Designing an antibody against a HigA2-like domain

An arginine at the tip of a helix, just before a loop, is the landmark of this site on the target, a bacterial HigA2-like helix-turn-helix domain-containing protein.

Target sequence: MSNIIQVTESNGNVFKDIGFSREQSNKLATKSYLMMQIESLIKKKGMTHDQASKLMGVSRPCVSDVMRGRIDKFTIGALVDMLTKAGLRI

Starting antibody Fv: VH: QVQLVQSGAEVKKPGASVKVSCKVSGYDFSLLGVHWVRQAPGKGLEWMGGFFVILDTPIYAQKFQGRVTMTEDTSTDTAYMELSSLRSEDTAVYYCATIKLRIGDHPLEDPWGRGTLVTVSS VL: QSALTQPPSASGSPGQSVTISCTGTSSDIGDGDFVSWYQQHPGKAPKLMIYEVSKRPSGVPDRFSGSKSGNTASLTVSGLQAEDEADYYCSSSASVWSDRVFGTGTKVTVL

Predicted starting complex, target first:
Amino acid sequence: MSNIIQVTESNGNVFKDIGFSREQSNKLATKSYLMMQIESLIKKKGMTHDQASKLMGVSRPCVSDVMRGRIDKFTIGALVDMLTKAGLRI
Amino acid sequence: QVQLVQSGAEVKKPGASVKVSCKVSGYDFSLLGVHWVRQAPGKGLEWMGGFFVILDTPIYAQKFQGRVTMTEDTSTDTAYMELSSLRSEDTAVYYCATIKLRIGDHPLEDPWGRGTLVTVSS
Amino acid sequence: QSALTQPPSASGSPGQSVTISCTGTSSDIGDGDFVSWYQQHPGKAPKLMIYEVSKRPSGVPDRFSGSKSGNTASLTVSGLQAEDEADYYCSSSASVWSDRVFGTGTKVTVL
Repeated sequence: MSNIIQVTESNGNVFKDIGFSREQSNKLATKSYLMMQIESLIKKKGMTHDQASKLMGVSRPCVSDVMRGRIDKFTIGALVDMLTKAGLRI
Repeated sequence: QVQLVQSGAEVKKPGASVKVSCKVSGYDFSLLGVHWVRQAPGKGLEWMGGFFVILDTPIYAQKFQGRVTMTEDTSTDTAYMELSSLRSEDTAVYYCATIKLRIGDHPLEDPWGRGTLVTVSS
Repeated sequence: QSALTQPPSASGSPGQSVTISCTGTSSDIGDGDFVSWYQQHPGKAPKLMIYEVSKRPSGVPDRFSGSKSGNTASLTVSGLQAEDEADYYCSSSASVWSDRVFGTGTKVTVL
């Protein structure tokens, strides 16, 4: 499904700098990708945050948190659910 | 405490290309990527685009689409901006700056490089 | 695409307040857009003073405040000090992944 960026262990990698394991780093990249897809959909369709929240079955603050990049507020499952409700095939 | 160290000033002729580097040093668990902003002498700030390190993906301002390439070398933690087909109006200071994710409730810190002067003249 | 509109200059005496406007279209400064403010001294890189309309980075004193109403954002610098003399730029974006639009800049002079 996801064409997730392969995070290699190398010097100066941002994931190594914050002490994340390889698994945690893959989750972070996957979440960021999904959040970017939600943002792209909202922009492409010209939706307000209210319209997007209604379409995706979430609160308006939740949409704002996506746009802010509040990656700690979401699970991968929640982000997939938001995209699925918007009609995006995962 | 991320620091951005940029390459030195460059003088180029019209039609050439320039590649500006931006080395990222220090610890930052929220770093998403780097974006590039230029400023012509006596003029304002102009966003050129960015590179999302965590996603290995660029985004370019429409004005520069087709002339700009933004990359990163993760082995050296260095971001690059290359601008081709240079014209005299491309004379500017080129800045790199961080793009950050929000993790927790910490205040945002958004460091910038010191800038790289690129002069395009015959 | 087009720059956000700022007044070219503003001035005040030490201890007074200066307010700088930043106006865009509804697509540039709309309901969901985030506004930042940058301070730039001559020969220096810009420094972030305000993000997400009204929040301050660590180390920025609370005499710098931001707000947004309609399609206009505002920066107020109260208790003006000599070091506040600089150029100030607003910027807007819809998200951390989207393009940025900068304002035209305002030169603040402390009299």

All structures here are predicted, and verdicts on binding come from computed assessments of their interfaces, not from measurement. HC and LC mark the antibody's heavy and light chains, each numbered sequentially; residues without either label belong to the target.

Initially, that arginine, R68, pairs with LC E52 and touches LC F34. HC I54 and HC L55 rest on the helix running through L28 and M36, beside LC W97, while HC R102 follows the loop at G69 to I71. Each variant is compared with the current lead, beginning with this design.

1. What comes of G to F at HC position 104 and D to Y at HC position 105? Result: The pair is expected to hurt. HC G104 hydrogen-bonded to D72 through its backbone, and HC D105 formed a salt bridge with R70. The variant has no reliable pose, perhaps because the aromatic rings add bulk and remove a complementary charge.

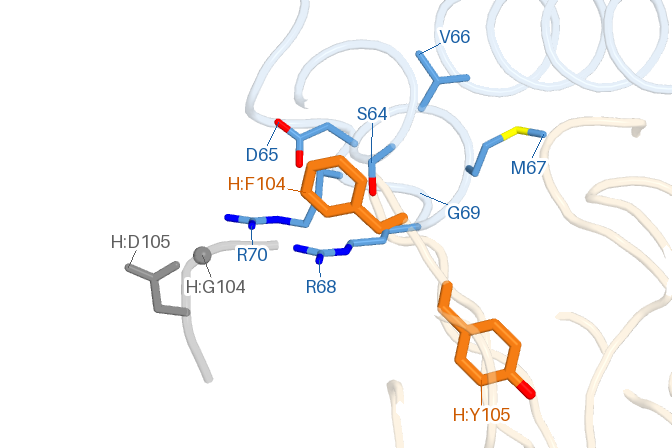
HC G to F at 104 and D to Y at 105, overlaid on the earlier pose near R68, G69 and R70, with old side chains gray, new ones orange and target residues blue. Throughout, dashed lines are the polar contacts of just the one model drawn; the discussion ignores those that don't recur across predictions.

2. How do R to D at HC position 102 and G to D at LC position 32 fare? Result: They are expected to help, and become the current lead. LC D32 packs against H49 and hydrogen-bonds to its backbone, where glycine only grazed it. That gain may outweigh the loss of HC 102's backbone bonds to G69 and I71, and of the salt bridges from HC D105 to R70 and LC D31 to R60.

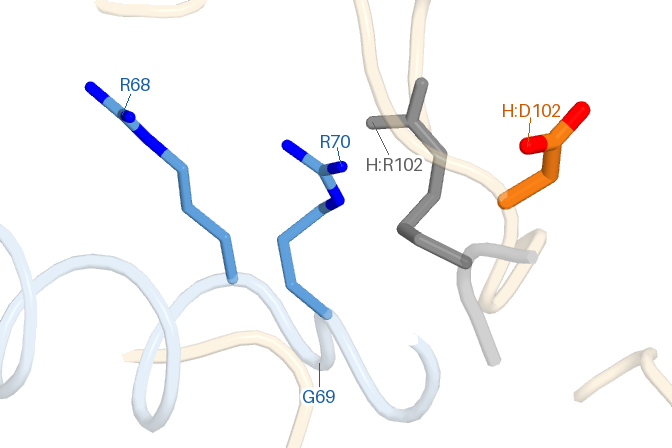
HC R to D at 102, beside R68, G69 and R70.

3. What about L to M at HC position 31, L to Y at HC position 108 and S to T at LC position 98? Result: This set is expected to hurt. Neither HC position holds a steady contact before or after, and LC T98 gains a hydrogen bond to K43. The contacts do not explain the decline.

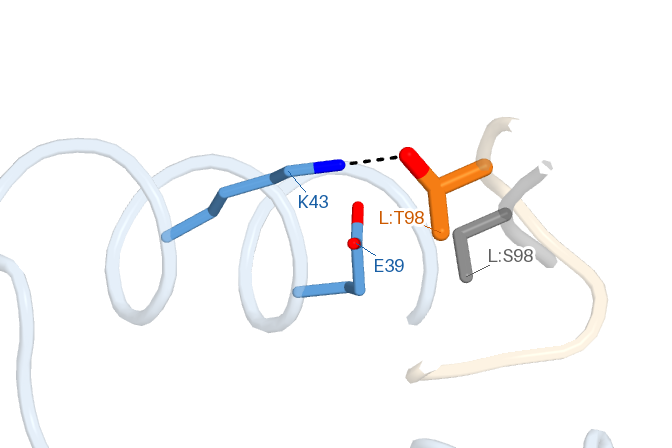
LC S to T at 98, with E39 and K43.

4. What follows from E to D at LC position 52 and S to K at LC position 98? Result: Expect them to hurt badly. No dependable pose emerges. Aspartate keeps the charge of LC E52 but may be too short to pair with R68. Lysine also brings positive charge near K43, which LC S98 only brushed.

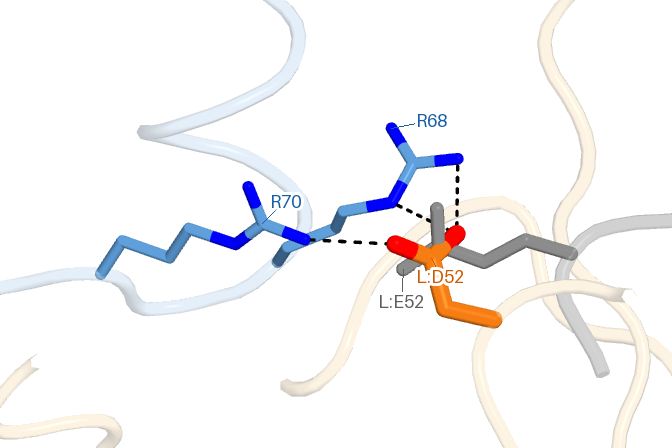
LC E to D at 52, with R68 and R70.

5. How does the design take S to N at HC position 30, S to V at LC position 95 and V to E at LC position 96? Result: A large loss is predicted, with the pose uncertain. HC S30 touched I18, LC S95 hydrogen-bonded to E39, and LC V96 bonded backbone to backbone with M67. Valine lacks serine's hydroxyl, and glutamate may fit poorly in valine's place against R68.

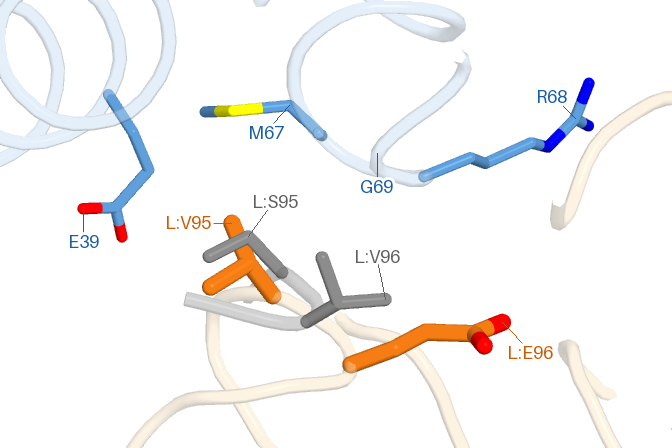
LC S to V at 95 and V to E at 96, overlaid on the earlier pose near E39, M67 and R68.

6. What do I to T at HC position 54 and D to V at LC position 32 do? Result: They are expected to hurt greatly. The binder's placement becomes unclear. Threonine offers less nonpolar surface to L28 and A29, and valine's side chain cannot hydrogen-bond to the H49 backbone; either could matter.

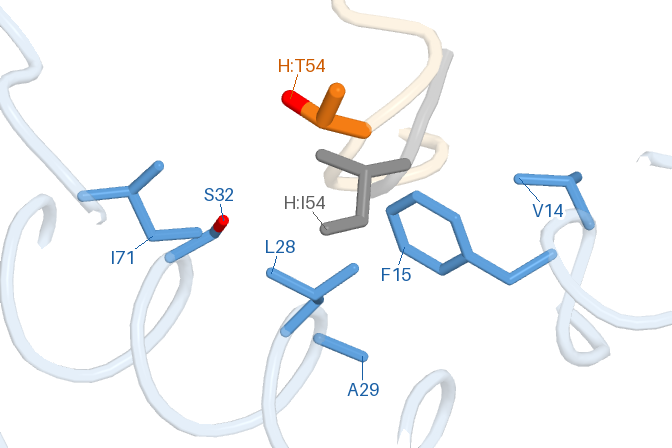
HC I to T at 54, overlaid on the earlier pose near F15, L28 and A29.

7. And D to N at HC position 28, L to I at HC position 108 and S to Y at LC position 95? Result: These should hurt severely, the prediction says. The HC positions had little or no target contact, whereas LC S95 fitted against E39 and M67. Tyrosine may crowd that spot, though there is no trustworthy pose to confirm it.

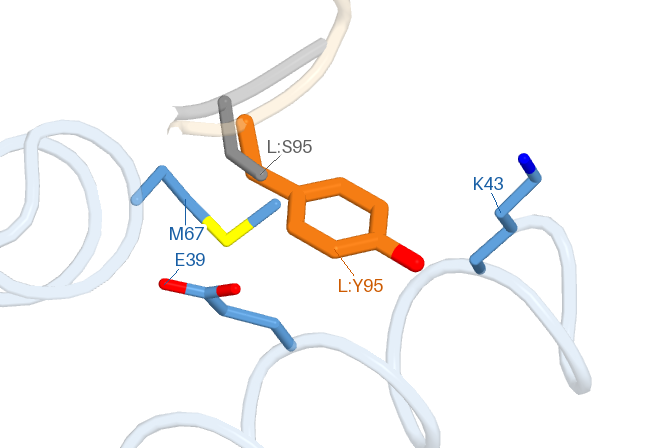
LC S to Y at 95, with E39, K43 and M67.

8. What happens with G to I at HC position 33, K to R at HC position 100 and A to K at LC position 94? Result: The trio is expected to help and is carried forward. LC K94 packs against K43, where alanine only grazed M67. HC F52 gains M36, while LC D99 loses its salt bridge with K43. Neither HC mutation makes steady target contact, so any contribution from them is probably indirect.

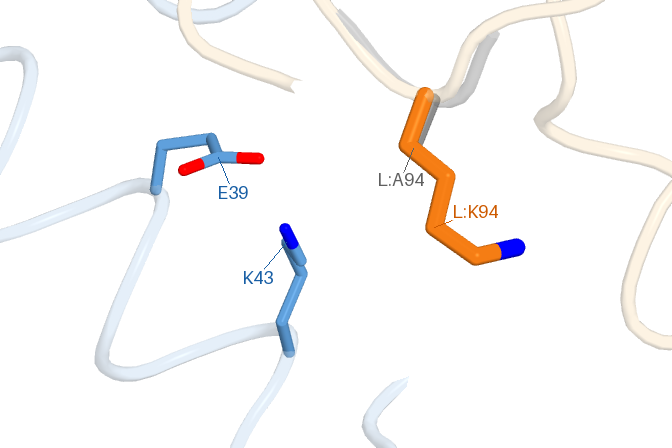
LC A to K at 94, with E39 and K43.

9. Where do F to R at HC position 52, D to N at LC position 32 and W to M at LC position 97 take the design? Result: They are predicted to hurt heavily, leaving no settled pose. HC F52 and LC W97 both covered M36, with the tryptophan also spanning M35 and E39. Losing their rings plausibly weakens that packing, and neutral asparagine cannot keep the salt bridge LC D32 now makes with R60.

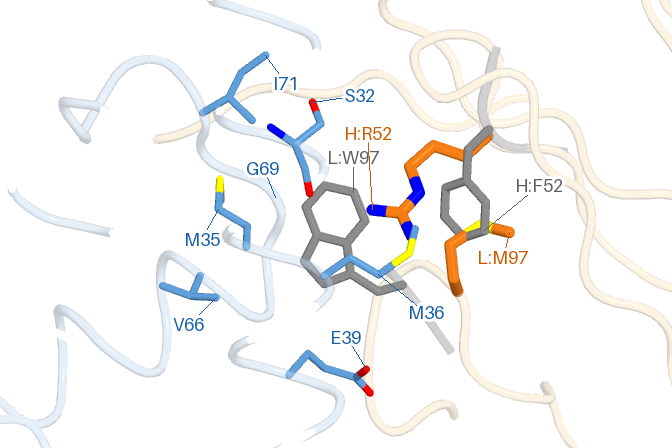
LC W to M at 97 and HC F to R at 52, overlaid on the earlier pose near M35, M36 and E39.

10. What of I to V at HC position 54, L to V at HC position 55 and I to R at HC position 103? Result: Little difference is expected, and the current lead stays. HC V54 keeps L28, HC V55 trades S32, Y33 and M36 for A29, and HC R103 just brushes R70. Smaller nonpolar side chains seem tolerable in this combination.

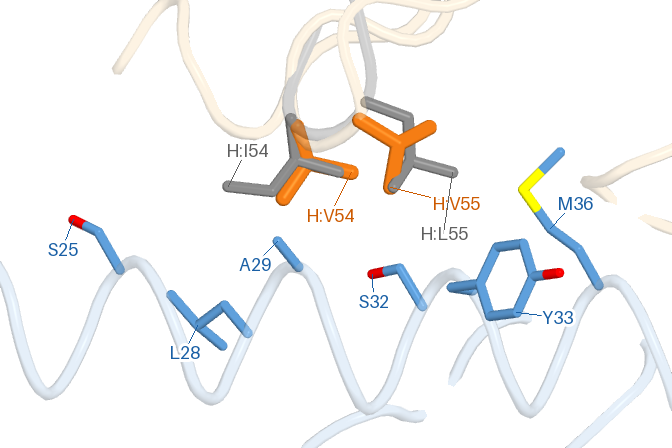
HC I to V at 54 and L to V at 55, with L28, A29, S32, Y33 and M36.

11. How about L to F at HC position 31, I to L at HC position 54 and S to T at LC position 98? Result: This variant is expected to hurt considerably. HC F31 reaches F20 and L28, HC L54 retains L28 and A29, and LC T98 shifts from K43 to E39. Contact with S32 passes from LC W97 to HC F52. Nothing here clearly explains so large a drop.

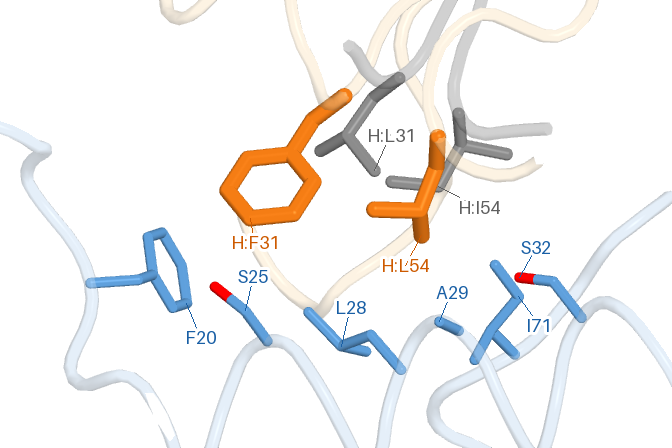
HC I to L at 54 and L to F at 31, with F20, L28 and A29.

12. What results from D to S at HC position 28, L to I at HC position 55 and D to R at LC position 32? Result: Expect these to hurt sharply. The pose is unresolved. Arginine reverses the charge facing R60, a plausible cause. Isoleucine also reshapes the side chain that met S32, Y33 and M36, while HC D28 hardly touched F20.

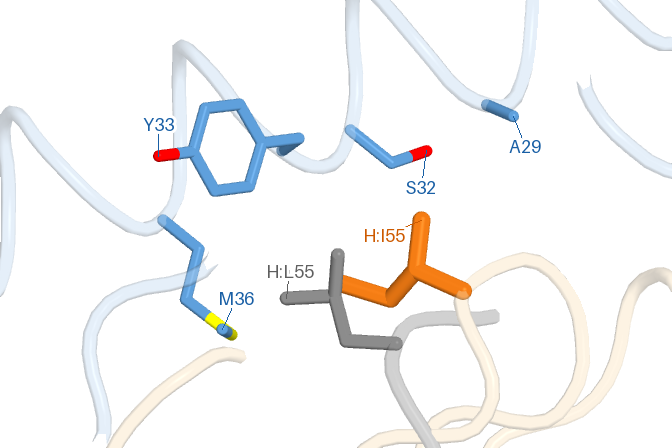
HC L to I at 55, with S32, Y33 and M36.

13. What if the mutations are L to I at HC position 31, L to S at HC position 55 and D to S at LC position 32? Result: They are expected to hurt a great deal. HC I31 loses a faint contact with L28, HC S55 only skims S32 and M36, and LC S32 lets go of H49 and R60. HC I54 also loses A29. LC D99 regains K43, apparently too little to offset the thinner packing and lost polar bonds.

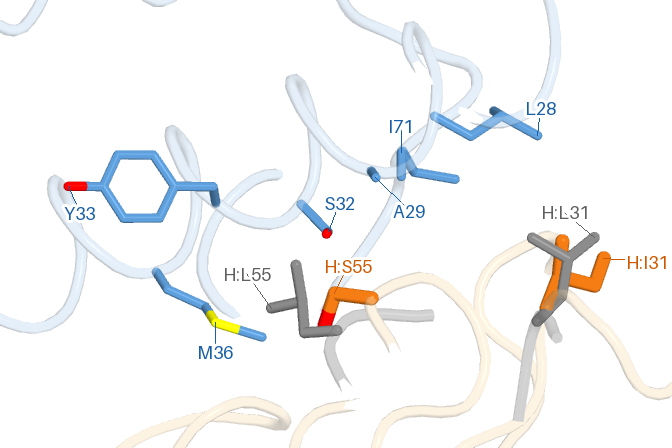
HC L to S at 55 and L to I at 31, with L28, S32, Y33 and M36.

14. How do L to M at HC position 101, F to Y at LC position 34 and E to R at LC position 52 perform? Result: The model expects them to hurt markedly and finds no firm pose. The original residues packed against I71, M67 and R68. Replacing the acidic partner of R68 with another arginine suggests repulsion, though the other mutations may contribute.

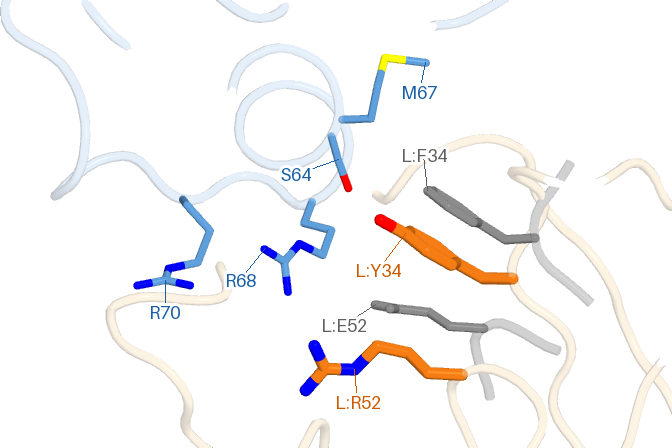
LC F to Y at 34 and E to R at 52, with M67, R68 and R70.

15. What comes of D to I at HC position 28, L to I at HC position 101 and G to I at HC position 104? Result: Together they are expected to hurt substantially. HC I28 packs against F20, and HC I104 meets R70 with packing and a backbone bond. However, the pose shifts, HC I101 only grazes I71, and HC L55 loses M36. The added contacts may come at the cost of overall fit.

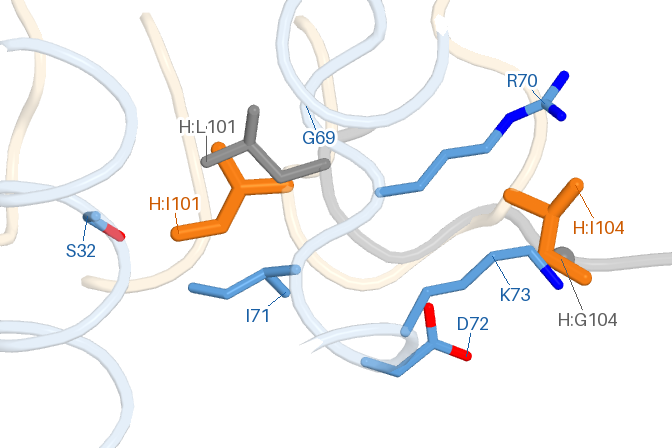
HC L to I at 101 and G to I at 104, with G69, R70 and I71.

16. What about I to Q at HC position 103, V to Q at LC position 96 and W to M at LC position 97? Result: A steep decline is predicted, without a convincing pose. HC I103 had no steady contact. The likelier causes are a polar side chain where LC V96 packed against R68, and a methionine lacking tryptophan's broad face for M35 and M36.

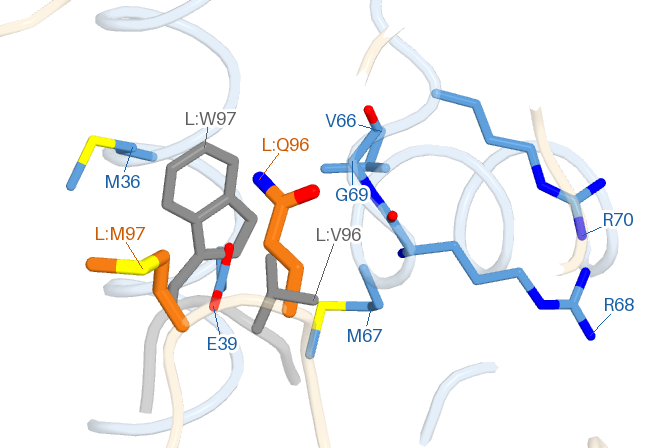
LC W to M at 97 and V to Q at 96, with M36, M67 and R68.

17. What do S to G at HC position 30, D to R at HC position 102 and V to L at LC position 96 do? Result: They are expected to help, giving a new current lead. The restored HC R102 bonds backbone to backbone with G69 and I71, despite the like charge of R70. LC L96 keeps its bond to M67 and extends to G69, while HC G30 brushes V14 and F15. HC I103 gains I71, though LC W97 loses S32, V66 and G69. A closer fit along the target loop may explain the gain.

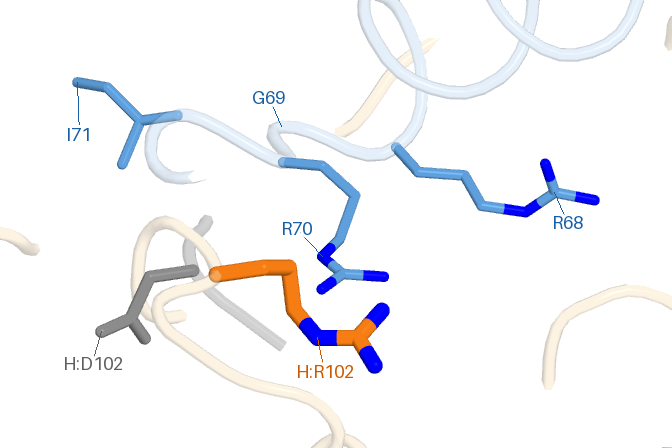
HC D to R at 102, with G69, R70 and I71.

18. How do G to L at HC position 26, I to L at HC position 54 and L to I at HC position 101 fare? Result: They are expected to hurt. HC 26 still makes no steady contact, and HC L54 keeps F15, L28 and A29. HC I101 only skims I71, HC I103 loses it, and HC T74 loses V14. Isoleucine at HC 101 again seems to pack less well than leucine.

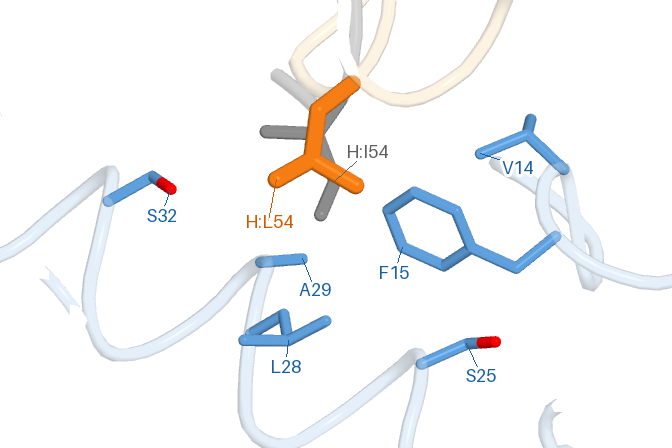
HC I to L at 54, with F15, L28 and A29.

Variant 17 is the best overall, with a confidently modelled interface, and is predicted to bind far better than the starting design. It carries HC G30, I33 and R100, and LC D32, K94 and L96.

Final design: VH: QVQLVQSGAEVKKPGASVKVSCKVSGYDFGLLIVHWVRQAPGKGLEWMGGFFVILDTPIYAQKFQGRVTMTEDTSTDTAYMELSSLRSEDTAVYYCATIRLRIGDHPLEDPWGRGTLVTVSS VL: QSALTQPPSASGSPGQSVTISCTGTSSDIGDDDFVSWYQQHPGKAPKLMIYEVSKRPSGVPDRFSGSKSGNTASLTVSGLQAEDEADYYCSSSKSLWSDRVFGTGTKVTVL

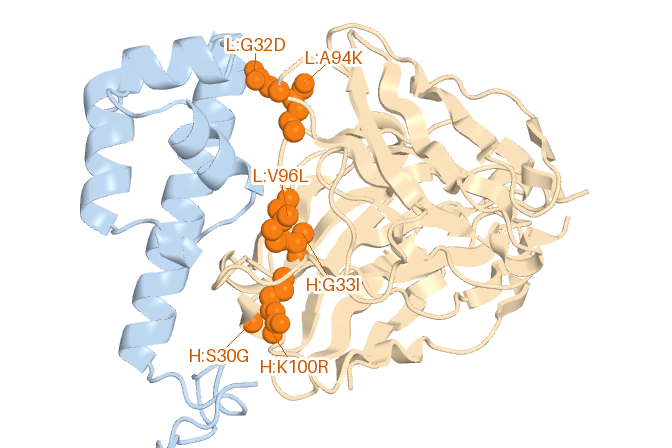
The final complex, with the target pale blue, the binder pale orange and side chains that differ from the start as orange spheres.

What does this target want? Every variant combines mutations, so advice on single positions is inference. The predictions favor nonpolar packing along the helix from L28 to M36, supplied by HC F52, I54 and L55 and LC W97. They favor acidic partners for the target's arginines: LC E52 for R68, HC D105 for R70 and LC D32 for R60, the last also bonding to H49.

Around M67 to I71, they favor backbone hydrogen bonds from HC R102 and LC L96, with LC F34 and HC L101 packing alongside. Small side chains appear to suit LC 95, where serine bonds to E39, and HC 104, where glycine lies against the loop.

The changes to avoid, on these predictions, are bulk at those small positions, removal of the aromatic rings over M36, polar residues at HC 54, HC 55 or LC 96, and loss or reversal of the acidic charges on LC 32 and LC 52. Even swapping leucine and isoleucine deserves caution.